The target was an orphan protein from Pseudoalteromonas tunicata.

Target sequence: MKTISIIILFGLLSGCSDPVVPQETVVKQVQETQLTQYKTATSALVEQIKANHNTQEIELQAQQLVNLSKGIIDDFLVVYPQCEAYLSALKQAADTIPTLPLADIESGYHADGRLPAFSDPNCYHAKDLLVHPATVQAIAKLGFNEPHLREQAQNELIEVLAHFSQVEMAIKKHSL

Starting nanobody, numbered sequentially like the target: EVQLVESGGGLVQAGGSLRLSCVASGIDIGDNGLAWYRQPPGNERDWVATIGRSLTNYADSVKGRFTVSRDNAKNTLYLQMNSLEPEDTATYYCWDRNNNIWGQGTLVTVSS

All structures and outcomes described here were computed, and none was confirmed by experiment.

The first trial made the mutation Gly33Lys in the binder's CDR1, and the modelled interaction became much weaker. The glycine had hydrogen-bonded through its backbone to target Asp74, whereas the lysine variant could not be placed reliably on the target. A positive charge might seem to suit an aspartate, but there was probably too little room for so long a side chain. The starting design remained the incumbent, the best design so far.

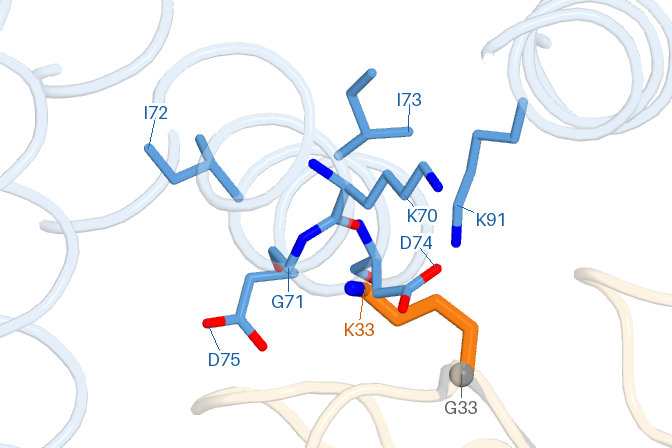
Gly33Lys is laid onto the earlier pose near target Asp74 and Asp75, with the old residue in gray, the new side chain in orange and target residues in blue. Dashes in these pictures mark polar contacts in a single prediction; the description keeps to bonds found in a majority of the models.

Arg97Tyr, in CDR3, scored about level with the incumbent in the prediction. The arginine had formed salt bridges with target Asp74 and Glu84, but also lay near the like charge of target Lys91. Tyrosine gave up the salt bridges, still packed against Leu77 and Glu84, and made a backbone hydrogen bond to target Ser88, while binder Asn57 gained contact with target His174. These contacts and relief from repulsion may have offset the loss. Arginine stayed.

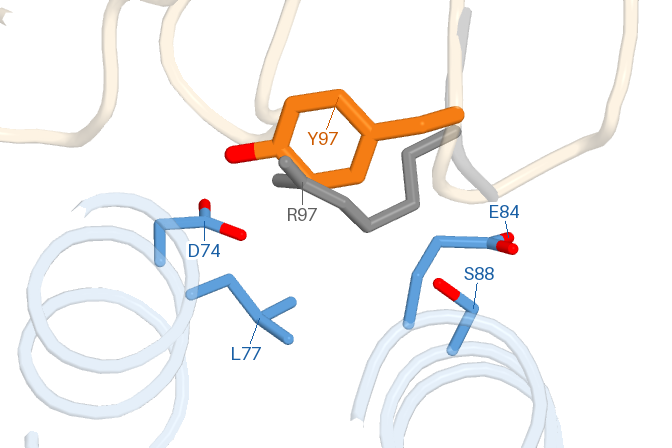
Arg97Tyr is shown with target Asp74, Leu77, Glu84 and Ser88, the old binder laid onto the new pose.

Leu55Val, in CDR2, brought a predicted gain. Leucine had rested against target Asp75 and Val78; valine kept both contacts and added Ile171 and His174, although the backbone hydrogen bond to Asp75 disappeared. The binder shifted, bringing its Thr50 against target Val78 and its Ile51 against target Leu176, and pairing the backbones of Ser54 and Leu176. In exchange, binder Gly33 lost its bond to Asp74, and binder Arg53 left target Gln34 and Gly71. The shorter hydrophobic side chain apparently let the loop settle against the target's C-terminal end. This variant became the incumbent.

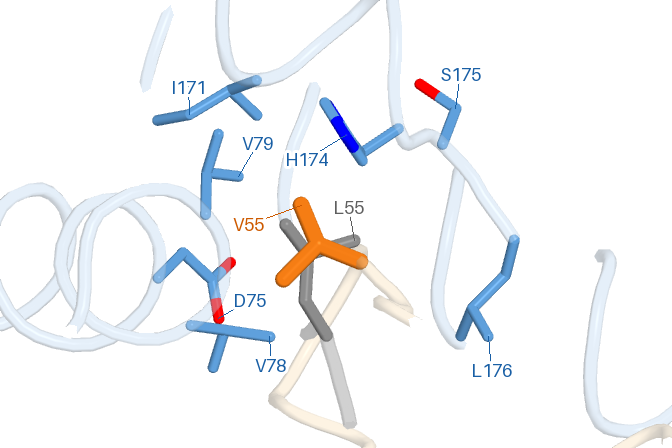
Leu55Val is shown with target Asp75, Val78, Ile171, His174 and Leu176.

With Arg97Ile, the prediction fell far below the incumbent. In the shifted pose the arginine had retained a salt bridge to target Glu84, and with isoleucine no dependable pose emerged. Charge alone was an incomplete explanation, since tyrosine had been tolerated in the starting design. A short, branched, wholly nonpolar side chain may have offered neither the reach nor the polarity suited to this acidic patch.

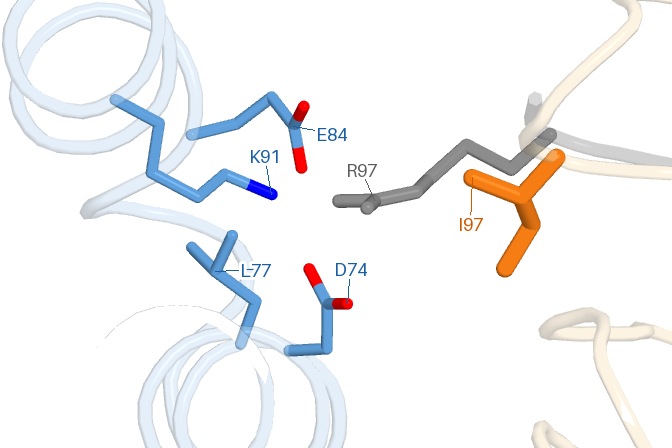
Arg97Ile is laid onto the earlier pose beside target Asp74, Leu77, Glu84 and Lys91.

The next trial, Gly33Thr, strengthened the modelled interaction. Glycine by then had no consistent contact with the target, and threonine only grazed target Asp74 and Val78. The clearer changes lay elsewhere: binder Arg53 packed against and hydrogen-bonded to target Gln34, and binder Arg97 bonded to the backbone of Asp74. A small side chain may have steadied the neighbouring loops in a space too tight for lysine. Thr33 was carried forward.

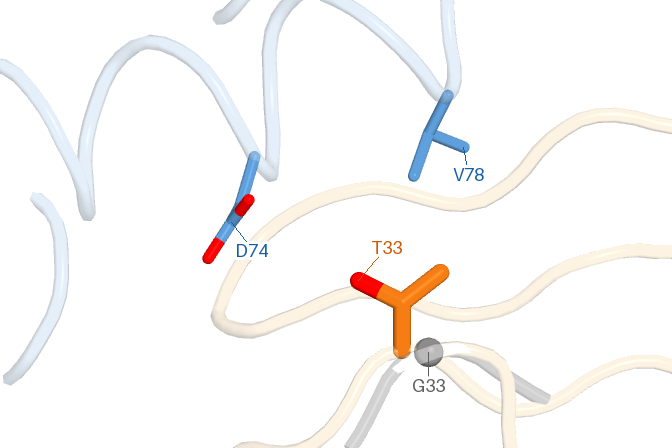
Gly33Thr is shown with target Asp74 and Val78.

Asn57Asp, in CDR2, came out behind in the prediction. The asparagine had packed against target Val78 and hydrogen-bonded to its backbone, while aspartate lost both contacts and lay against target His174 instead. An amide can donate a hydrogen bond to a backbone carbonyl and a carboxylate cannot, which probably accounted for the difference. Asparagine was retained.

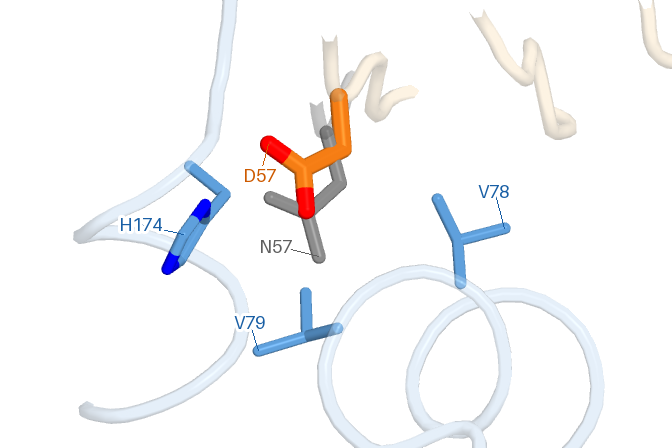
Asn57Asp is shown with target Val78, Val79 and His174.

Arg97Glu produced a large predicted loss. In this incumbent, the arginine formed salt bridges with target Asp74 and Glu84, bonded to the Asp74 backbone and packed against Leu77. The glutamate variant found no convincing position on the target. Reversing the charge presumably turned attraction to the two acids into repulsion.

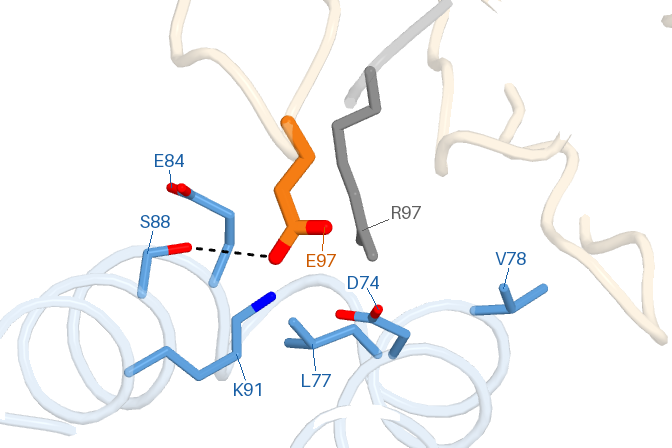
Arg97Glu is shown with target Asp74, Leu77, Glu84 and Lys91.

Asp31Glu, in CDR1, left the modelled interaction essentially unchanged. Neither residue made a lasting contact with the target, so lengthening the side chain while preserving its charge probably had little to act upon. The incumbent kept Asp31.

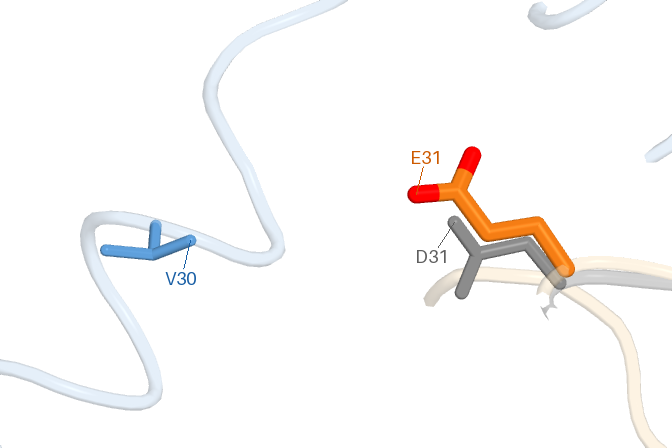
Asp31Glu is shown with target Val30.

Ser54Glu, in CDR2, scored above the incumbent in the prediction. Serine had hydrogen-bonded to target Asp75 through both side chain and backbone, and had paired with the backbone of target Leu176. Glutamate preserved the two backbone bonds and reached farther, packing against target Thr33 and Gln34 and hydrogen-bonding to the Gln34 backbone. That new attachment seemed to outweigh a like charge near Asp75, the loss of serine's side-chain bond and the loss of binder Arg53's packing against Gln34. Glu54 joined the incumbent.

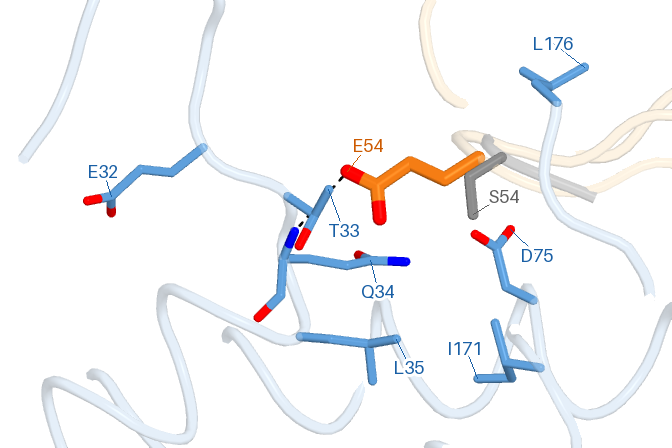
Ser54Glu is shown with target Thr33, Gln34, Asp75 and Leu176.

When CDR2 received Arg53Tyr, the modelled interaction got weaker. The arginine's only steady contact at this stage was a backbone hydrogen bond to target Asp75. Tyrosine kept it and added packing against target Gln34, Gly71, Asp74 and Asp75, so the direct contacts did not explain the decline. One possibility was that a positive charge near the two aspartates helped even without a persistent salt bridge.

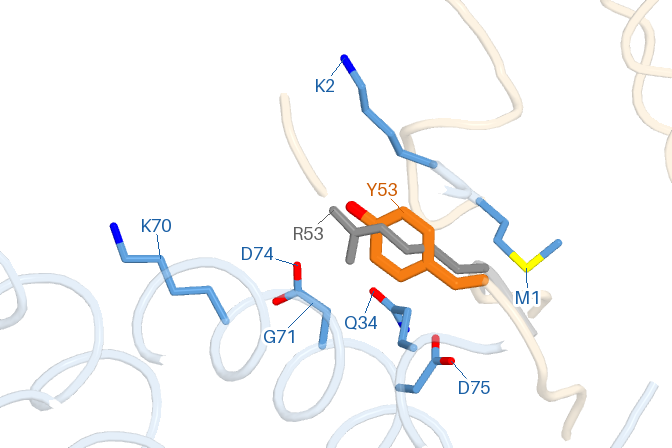
Arg53Tyr is shown with target Gln34, Gly71, Asp74 and Asp75.

Glu54Leu came out far behind in the prediction. Leucine maintained the backbone bonds to target Asp75 and Leu176 and found new packing against target Gln31, Leu35 and Ile171. However, it lost glutamate's contacts with Thr33 and Gln34, including the hydrogen bond to the Gln34 backbone. Since both serine and glutamate had made side-chain hydrogen bonds here, the site appeared to favor a polar group over hydrophobic contact. Glutamate stayed.

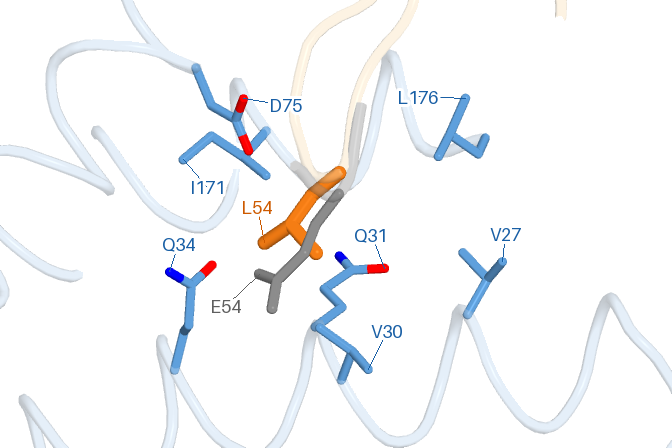
Glu54Leu is shown with target Gln31, Gln34, Asp75, Ile171 and Leu176.

Arg53Lys made no appreciable difference to the predicted interaction. Lysine made the same backbone hydrogen bond to target Asp75 and preserved the positive charge. Set beside the tyrosine result, this suggested that charge mattered more than the particular shape of arginine, which remained in the incumbent.

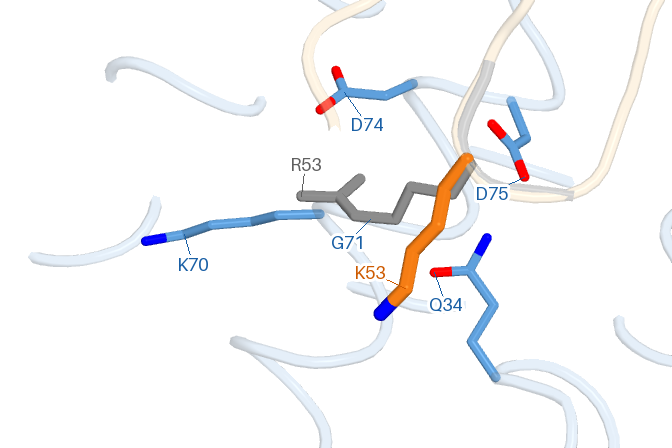
Arg53Lys is shown with target Gln34, Gly71, Asp74 and Asp75.

Val55Gly weakened the modelled interaction sharply. Valine had sat among target Asp75, Val78, Ile171 and His174, and without it the binder had no well-defined pose. Glycine probably left this largely hydrophobic site empty and made the loop more flexible. Trimming leucine to valine had helped, but the position evidently still needed a side chain to fill it.

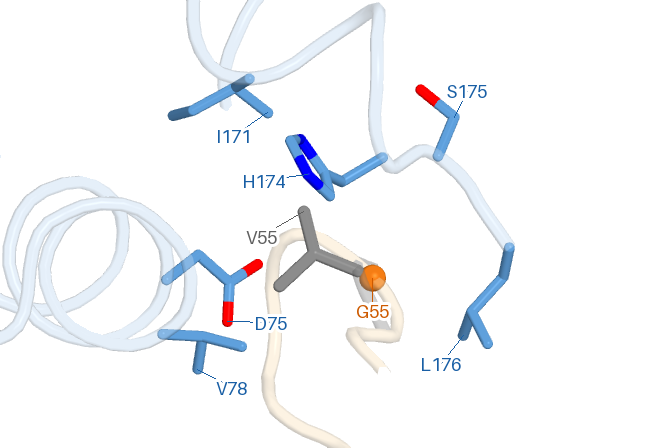
Val55Gly is laid onto the earlier pose among target Asp75, Val78, Ile171 and His174.

The following trial combined Thr56Ser/Arg97Lys/Asn98Ser and came out ahead in the prediction. In CDR2, serine kept threonine's backbone pairing with target His174 and added another backbone hydrogen bond to that residue, while giving up packing against Leu176. In CDR3, lysine retained the salt bridge to target Glu84 but lost arginine's contacts with Asp74 and Leu77. Position 98 made no regular contact before or after. None of the mutations was tested alone, so the gain could not be assigned to any one of them. All three were carried forward, and in the new incumbent binder Arg53 formed a salt bridge with Asp74.

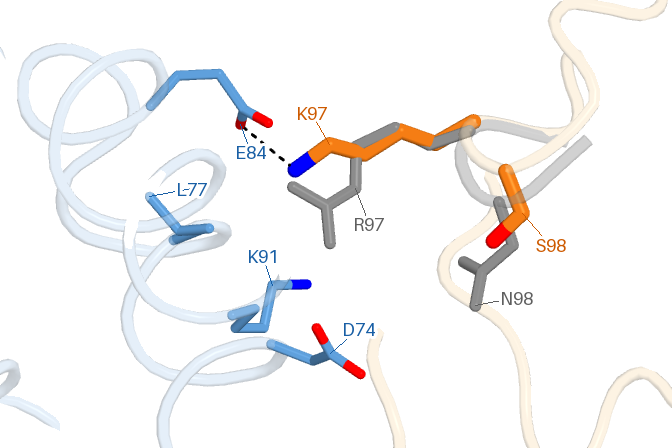
Arg97Lys and Asn98Ser are shown with target Asp74, Leu77, Glu84 and Lys91.

Thr50His, in CDR2, gave a predicted loss. Both side chains packed against target Val78, so the contacts offered no clear reason. The larger, more polar imidazole ring may have fitted less comfortably against the valine than threonine did. Thr50 was kept.

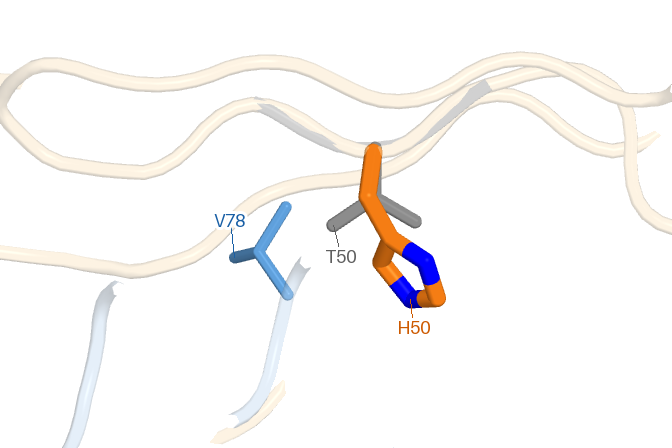
Thr50His is shown with target Val78.

For Arg53Gln, the modelled interaction was far weaker. Glutamine replaced the salt bridge to target Asp74 with a neutral hydrogen bond, kept the backbone bond to Asp75 and packed against Gln34, Gly71 and Asp74. The binder also shifted: its Ile51 lost contact with target Leu176, and its Glu54 and Ser56 lost their backbone pairing with Leu176 and His174, respectively. The charge at position 53 thus seemed to help hold the whole loop in register.

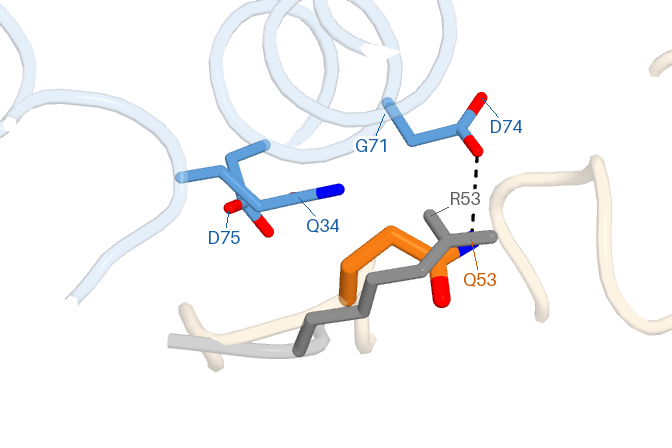
Arg53Gln is shown with target Gln34, Gly71, Asp74 and Asp75.

Thr50Val/Arg53Val/Val55Gly scored far below the incumbent in the prediction. The original residues had provided packing against target Val78, the salt bridge to Asp74 and the contacts around Ile171 and His174; the variant yielded no trustworthy pose. Val55Gly alone had been similarly damaging in an earlier incumbent and could have sufficed here, so the trial said little about either new valine.

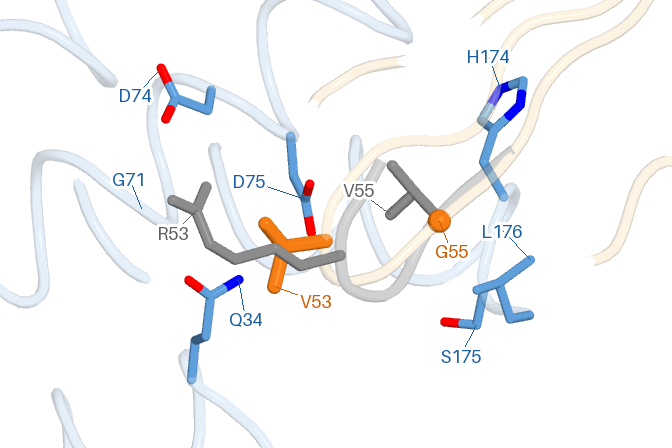
Val55Gly and Arg53Val are laid onto the earlier pose near target Asp74, Asp75, His174 and Leu176.

Arg53Ala led to a steep predicted loss. Alanine preserved the backbone hydrogen bond to target Asp75 and packed against Gly71, but could not replace the salt bridge to Asp74. Aromatic, polar and small neutral residues had now each fallen short here, while lysine had held level, supporting the inference that the position needed a positive charge. The incumbent was unchanged.

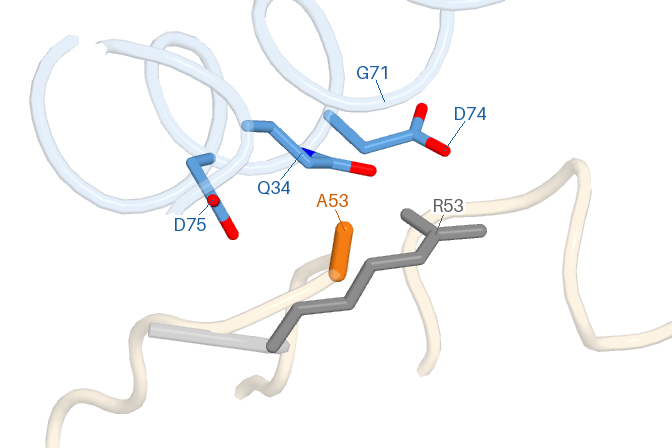
Arg53Ala is shown with target Gln34, Gly71, Asp74 and Asp75.

The best design overall carried Gly33Thr/Ser54Glu/Leu55Val/Thr56Ser/Arg97Lys/Asn98Ser. It came out far ahead of the starting nanobody in the prediction, and its interface was modelled with confidence.

Final sequence: EVQLVESGGGLVQAGGSLRLSCVASGIDIGDNTLAWYRQPPGNERDWVATIGREVSNYADSVKGRFTVSRDNAKNTLYLQMNSLEPEDTATYYCWDKSNNIWGQGTLVTVSS

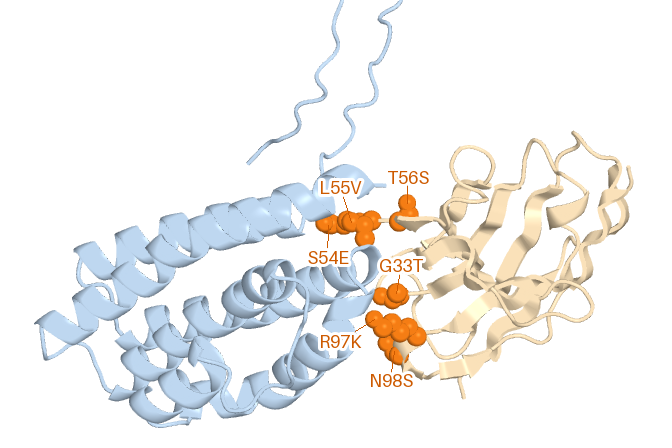
The whole final complex is shown with the target in pale blue, the binder in pale orange and side chains that differ from the start as orange spheres.

Against this target, the predictions favored an interface carried mainly by CDR2. They preferred a positive side chain at binder position 53 near target Asp74, a glutamate at 54 reaching the backbone of target Gln34, and a compact hydrophobic valine at 55 among target Val78, Ile171 and His174. Backbone hydrogen bonds from binder positions 53, 54 and 56 to target Asp75, Leu176 and His174 tied the loop down. Around this core, binder Thr50 and Asn57 met target Val78, the latter through an amide able to bond to its backbone, and binder Ile51 rested against target Leu176.

Outside CDR2, the predictions favored a small threonine at binder position 33 and a long positive side chain at 97 facing target Glu84, although tyrosine was tolerated there in the starting design. They disfavored lysine at 33, histidine at 50, neutral residues at 53, leucine at 54, glycine at 55, aspartate at 57, and isoleucine or glutamate at 97. Extra packing did not make up for a lost charge at 53 or a lost polar group at 54.